The target is ribosome-binding factor A from Spirochaetales: MGEIRLKKVKSLLREEISSMISKKELKDPRIDPLSRISDISLSKDLKYAVVYISFFGAQAICDLTVEALNHSAGFIQGTLGRRLHLRAIPRLTFKSDRSIERGFEMNELLKGL

The starting minibinder is: SRRLSRRERLREFDRLAEEFLERHLRRYGDDWDRIFRFSRRIHYYVMRGDVDGARRLIEDYFQ

Here is the predicted structure of the unmutated complex.
Amino acid sequence: MGEIRLKKVKSLLREEISSMISKKELKDPRIDPLSRISDISLSKDLKYAVVYISFFGAQAICDLTVEALNHSAGFIQGTLGRRLHLRAIPRLTFKSDRSIERGFEMNELLKGL
Amino acid sequence: SRRLSRRERLREFDRLAEEFLERHLRRYGDDWDRIFRFSRRIHYYVMRGDVDGARRLIEDYFQ
């Protein structure tokens, strides 16, 4: 029911945000174009989305890309509004996906999501 | 020696990356493409848990 719509919106967001990153459409040079979206957490009312970013590089440098993406979040939301033709685009928050660190902690049965 | 725990190694990798970033920006400015390319080399050592290898890599970069 709502899950099908949420999955479709997540897929559209993932595709378009990934394209903006890989094609360097965002001006901040701290955004690594090889950054990837590992997951999107979308609220049921479609007002808010958390976009998890994974990155082949040192975590502290990945965190700078995430900061730059959050600085650009309004521009990204506006661009999505023009391209996706949805009635509303969720407000975006970007977070680093620390899967590599969590992989180490999983071996010790520790998980801090 | 391998006296560091996994969590301690992860913290040390973060410290090394912050040091690399600070030194790079101070010496070479904001050439972010170069920063990203070198950070991928640091990542190789992170995947192996090799703090000493990452430290040597960074020291060699600034010679």
């Amino acid at each position: 029911m709502g899950e099908i719509r949420l999955k479709k919106v997540k897929s559209l967001l993932r595709e378009e945000i990934s394209s903006m990153i890989s094609k360097k459409e965002l001006k901040d040079p701290r955004i690594d174009p090889l950054s990837r979206i590992s997951d999107i957490s979308l609220s049921k009312d479609l007002k808010y989305a958390v976009v998890y970013i994974s990155f082949f590089g040192a975590q502290a440098i990945c965190d700078l890309t995430v900061e730059a993406l959050n600085h650009s979040a309004g521009f990204i939301q506006g661009t999505l509004g023009r391209r996706l033709h949805l009635r509303a685009i969720p407000r975006l928050t970007f977070k680093s996906d620390r899967s590599i660190e969590r992989g180490f902690e999983m071996n010790e049965l520790l998980k801090g999501l | 020696s391998r006296r560091l725990s996994r969590r301690e190694r992860l913290r040390e990798f973060d410290r090394l990356a912050e040091e690399f970033l600070e030194r790079h920006l101070r010496r070479y400015g904001d050439d972010w493409d170069r920063i990203f390319r070198f950070s991928r080399r640091i990542h190789y050592y992170v995947m192996r848990g090799d703090v000493d290898g990452a430290r040597r890599l960074i020291e060699d970069y600034f010679q």

All structures and outcomes described here are computed predictions, and none is an experimental measurement.

## Round 1: D14

What does D14→P do to the binder's first helix, where D14 lies near the like-charged target residue E101?

Predicted affinity is lower than for the starting design, which remains the parent. No reliable binding position emerges, probably because proline disrupts the helix.

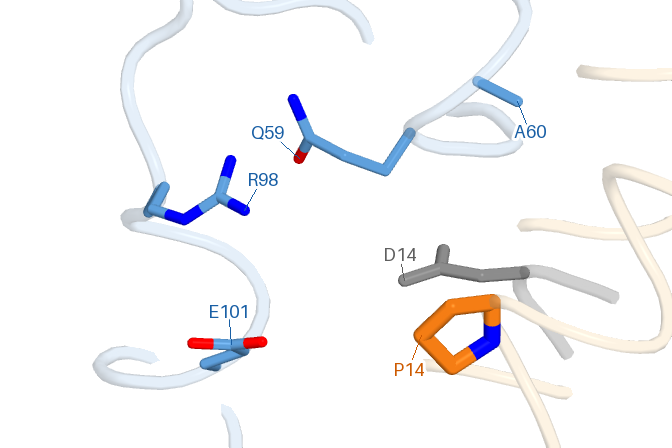
D14→P near target Q59, R98 and E101, with the old side chain gray, the new one orange and target residues blue. Here and below, any dashes link polar atoms that lie close in one sampled model; only those that persist from model to model count as bonds in the text.

## Round 2: F13

Binder F13 has no consistent contact with the target, so what comes of F13→V?

The variant scores above the parent and takes its place. V13 packs against target A58 and the binder shifts, losing its F20 contact with target I61 and its H43 hydrogen bond to target G57. A smaller side chain may let the first helix sit closer.

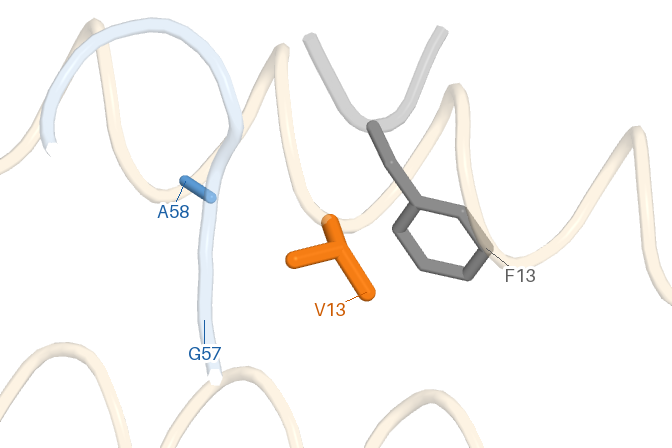
F13→V beside target G57 and A58.

## Round 3: R6

Does R6→K matter, given that binder R6 rests against target R102?

Predicted affinity is about the same, and the parent stays. K6 finds no lasting partner, suggesting that the arginine's contact contributes little.

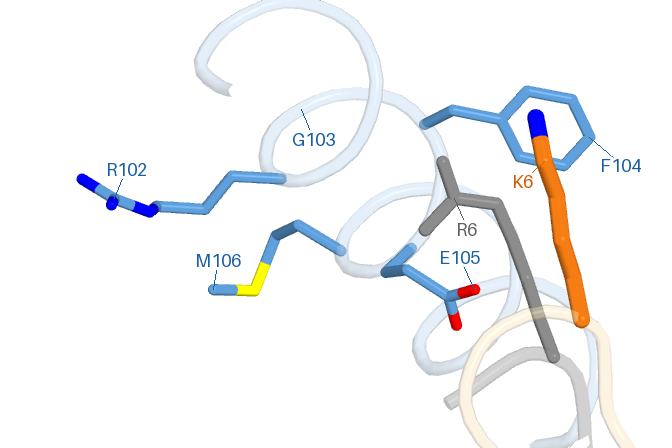
R6→K with target R102 through M106.

## Round 4: A17

Binder A17 only grazes target A58 and I61. What happens when A17→G removes its methyl group?

Predicted affinity is much higher, making this the new parent. G17 also just brushes those residues, but the binder moves: V13 trades target A58 for G57, and H43 regains its hydrogen bond to the G57 backbone. The extra room plausibly allows a better fit, outweighing glycine's usual cost to a helix.

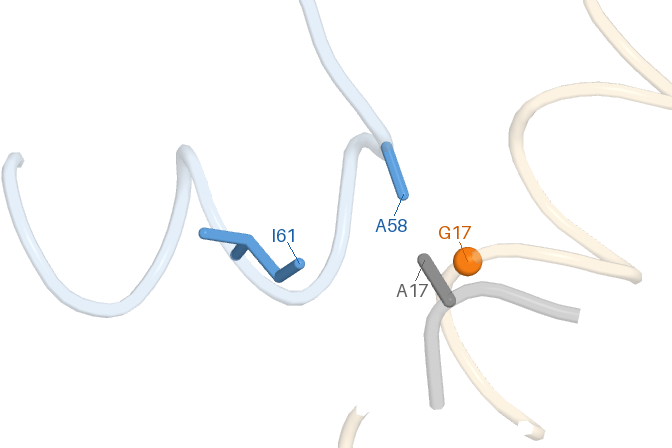
A17→G facing target A58 and I61.

## Round 5: L21

How does L21→Q fare in the first helix, where the leucine packs against target I61?

It scores far below the parent and is dropped. The model cannot place the binder with confidence; a polar amide probably suits this hydrophobic patch poorly.

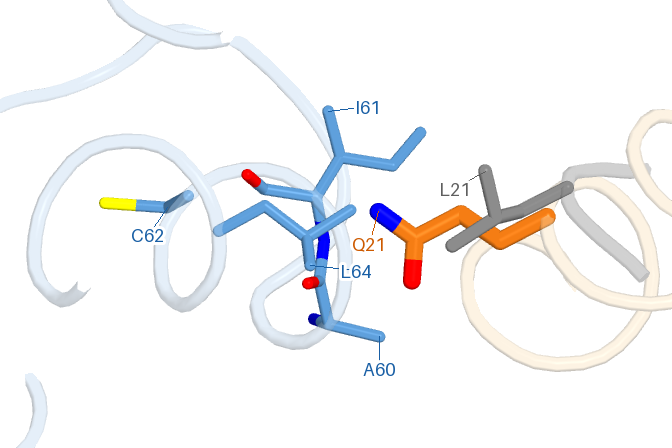
L21→Q laid onto the parent's pose, near target I61 and L64.

## Round 6: I35

In the binder's second helix, I35 also touches target I61. What is the effect of I35→V?

The variant scores level with the parent and is not kept. V35 still reaches I61, which may explain the tolerance. Binder S39 gains packing on I61, while binder E18 loses its contact with target A60.

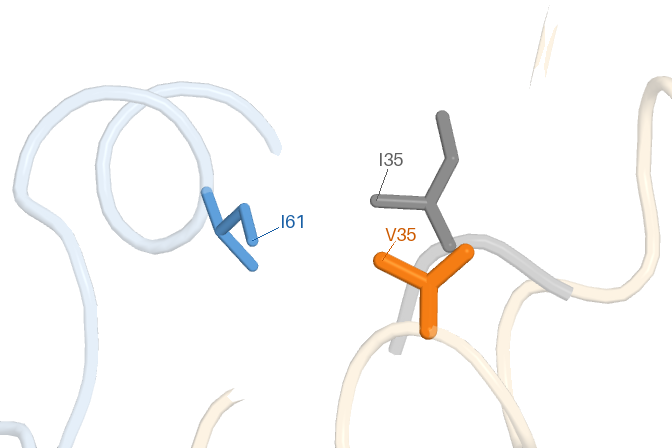
I35→V next to target I61.

## Round 7: R40

Binder R40 forms a salt bridge with target D32 and lies against L34 and F56. What follows from R40→A?

Predicted affinity is essentially unchanged, and the parent keeps R40. The binder shifts, with A40 only skimming F56. The contacts do not explain why losing so much costs so little.

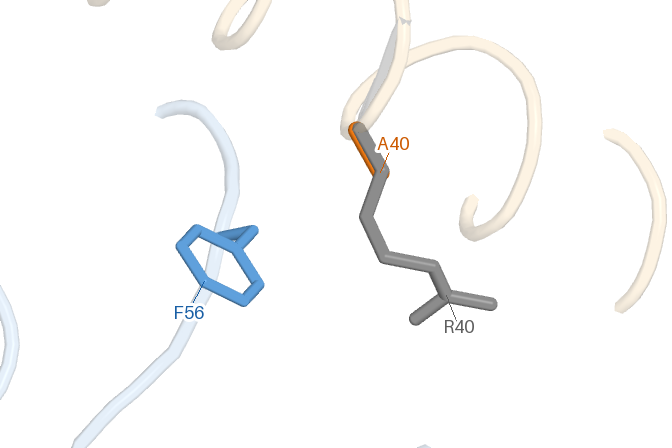
R40→A near target F56, with the old binder laid onto the new pose.

## Round 8: V13 and H43

Binder V13 touches target G57, while binder H43 packs against F56 and G57 and hydrogen-bonds to the G57 backbone. What does V13→A/H43→S do?

The pair is computed to be about neutral and is not carried forward. A13 grazes target A58, and S43 keeps the F56 contact without the hydrogen bond. That bond appears dispensable, at least in this combination.

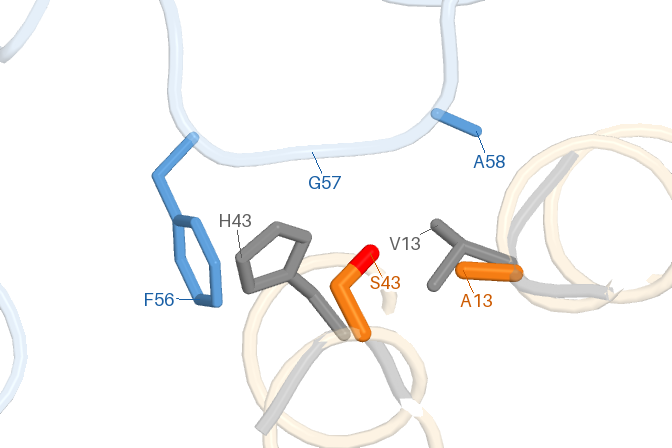
V13→A/H43→S near target F56, G57 and A58, with the old binder laid onto the new pose.

## Round 9: F36

Binder F36 sits among target R30, I31, D32, F55 and I61. What if F36→Y adds a hydroxyl?

The replacement is computed to be strongly unfavorable, so F36 stays. Y36 hydrogen-bonds to target T65 and the R30 backbone but no longer packs against I31 or F55, and binder R40 loses target F56. Accommodating the hydroxyl seems to pull the ring from its hydrophobic seat, a loss the new bonds do not repay.

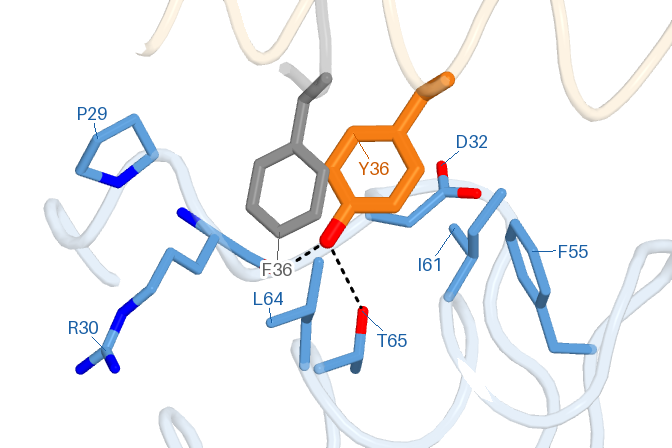
F36→Y among target R30, D32, F55, I61 and T65.

## Round 10: S39

Binder S39 lightly touches target F55 through A58, as well as I61. How does S39→F turn out?

Predicted affinity is much lower, and the parent stands. F39 packs against A58 and I61, while binder R40 loses target F56. The ring is probably too bulky for a place where the second helix runs so near the target.

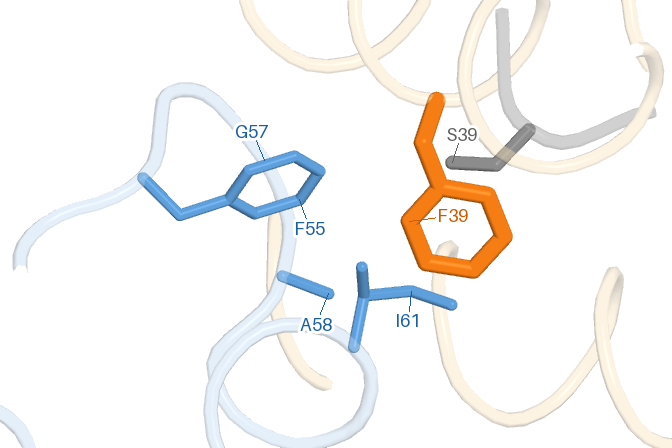
S39→F with target F55, G57, A58 and I61.

## Round 11: D14 and F36

Binder D14 now hydrogen-bonds to the target's Q59 backbone and forms a salt bridge with R98, while binder F36 contacts target R30 through D32, F55 and I61. What about D14→S/F36→Y?

The variant scores far below the parent and is discarded. Its placement on the target is uncertain. Tyrosine alone is already very costly, so the serine's share cannot be judged.

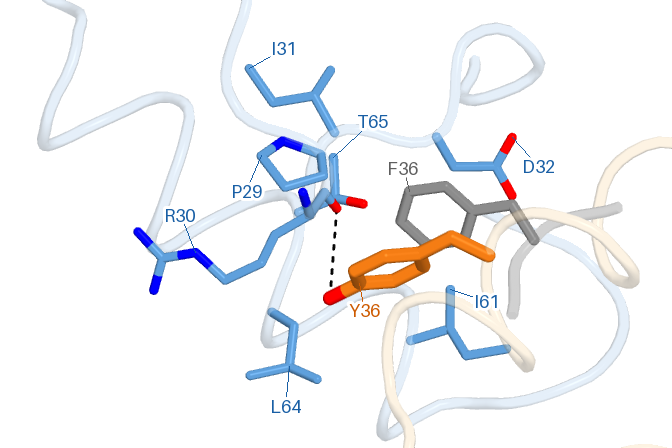
F36→Y near target R30, I31, D32, I61 and T65.

## Round 12: W32

What does W32→E change in the second helix, where the tryptophan covers target P29, R30 and L64?

It is computed to be highly unfavorable, and W32 is retained. No dependable complex is predicted. Glutamate might seem a match for R30, but it likely cannot replace the ring's broad nonpolar surface.

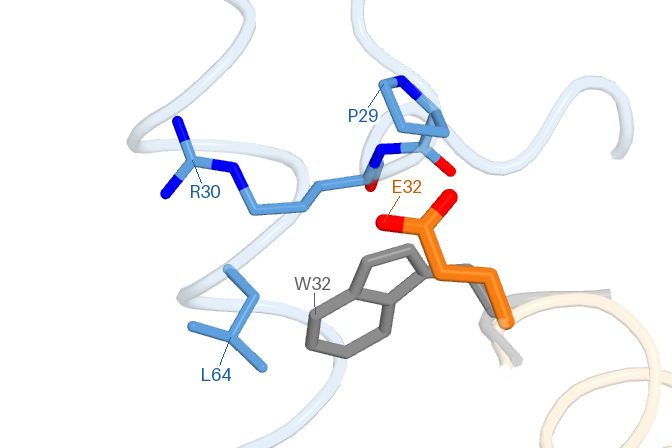
W32→E laid onto the parent's pose, beside target P29, R30 and L64.

## Round 13: S39

How does S39→K fare where the serine skims target I61 and the stretch from F55 to A58?

Predicted affinity is far lower, so serine remains. K39 forms a salt bridge with target D32 and packs against I61. As with phenylalanine, the cost of fitting a large side chain here probably exceeds the value of its contacts.

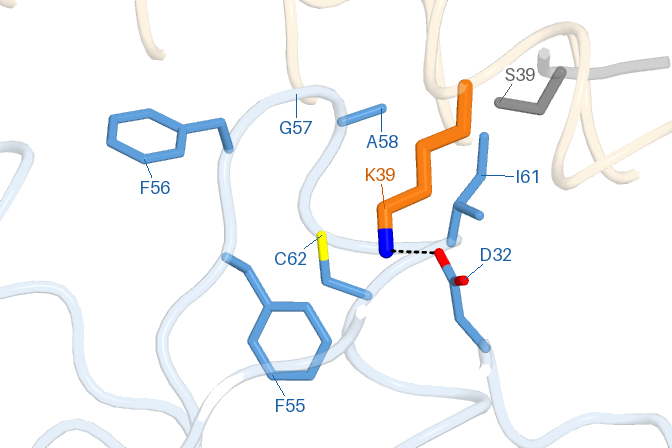
S39→K among target D32, F55 through A58, and I61.

## Round 14: S39

And what of S39→T, at that same lightly touching serine?

It scores about even with the parent, which is kept. T39 packs against target I61. Alongside phenylalanine and lysine, this suggests a size limit, with room for an added methyl but no benefit from it.

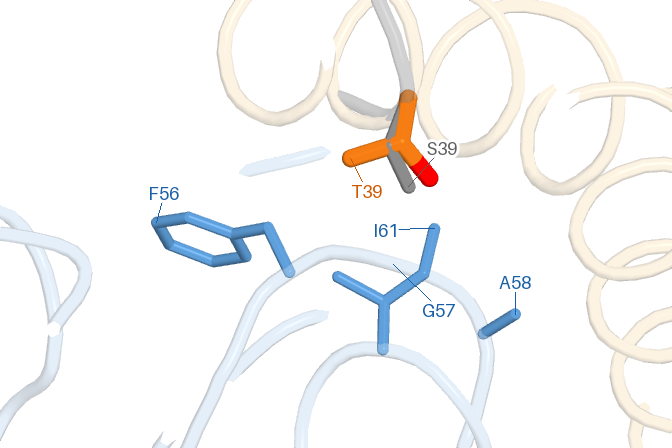
S39→T near target G57, A58 and I61, with the old binder laid onto the new pose.

## Round 15: Y44 and R48

Neither Y44 nor R48, in the binder's second helix, contacts the target consistently. What results from Y44→F/R48→L?

The pair is computed to be favorable and becomes the parent. F44 packs against target F56, L48 has no regular partner, and binder E18 loses target A60. The aromatic contact is a plausible cause, but neither replacement is tested alone.

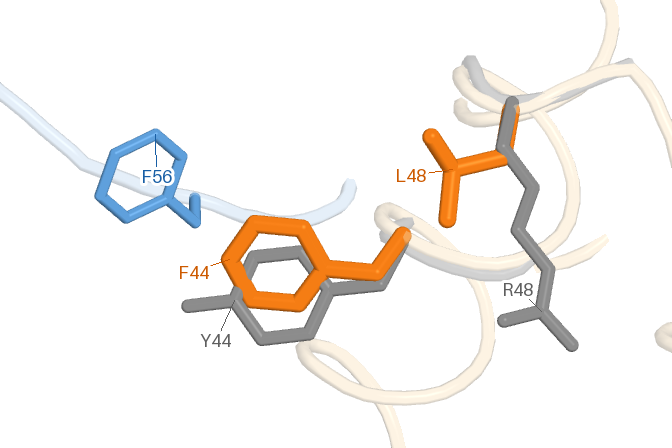
Y44→F/R48→L with target F56, the old binder laid onto the new pose.

## Round 16: R6 and L21

With binder R6 against target R102 and binder L21 against target I61, what does R6→E/L21→Q do?

The variant scores below the parent and is set aside. E6 makes no stable contact despite a charge complementary to R102, while Q21 still touches I61. Given round 5, glutamine's polarity is a likely cause, though E6 may contribute.

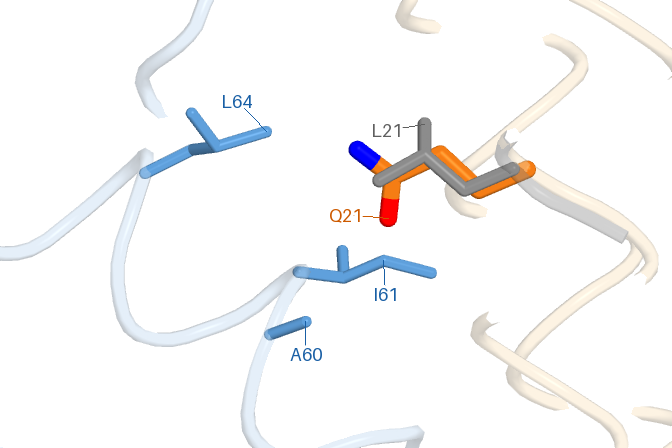
L21→Q beside target A60, I61 and L64.

## Round 17: D14

Binder D14 engages the target's Q59 backbone and R98 side chain. What happens when D14→N removes its charge?

Predicted affinity is lower, and aspartate stays. N14 keeps the Q59 hydrogen bond, but the salt bridge disappears, as does binder L10's packing against R98. The negative charge probably helps hold that arginine at the interface.

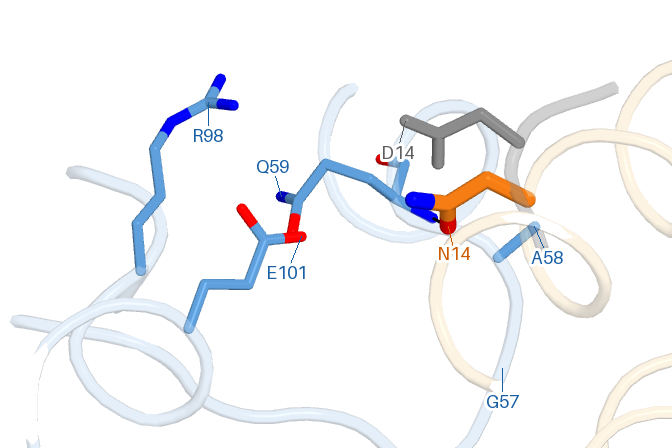
D14→N near target Q59, R98 and E101.

## What does this target want?

The best design overall carries F13→V/A17→G/Y44→F/R48→L, with a confidently modelled interface and much higher predicted affinity than the start: SRRLSRRERLREVDRLGEEFLERHLRRYGDDWDRIFRFSRRIHFYVMLGDVDGARRLIEDYFQ

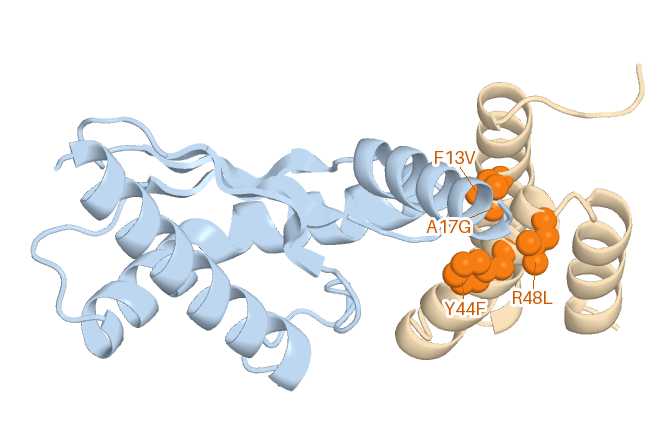
The whole final complex, with the target pale blue, the binder pale orange and side chains that differ from the start as orange spheres.

The predictions favor a hydrophobic center: binder W32 over target P29, R30 and L64, binder F36 against target R30 through D32 and I61, and binder L21 on I61. They also favor small side chains facing the target loop at G57 and A58, with valine at binder position 13, glycine at 17, and serine or threonine at 39. Aspartate at 14 suits target R98 and the Q59 backbone, and F44, introduced together with L48, adds packing against target F56.

Binder positions 6, 35, 40 and 43 appear more forgiving. The models disfavor proline or asparagine at 14, large residues at 39, and added polarity at 21, 32 or 36, even when a replacement brings a new hydrogen bond or salt bridge.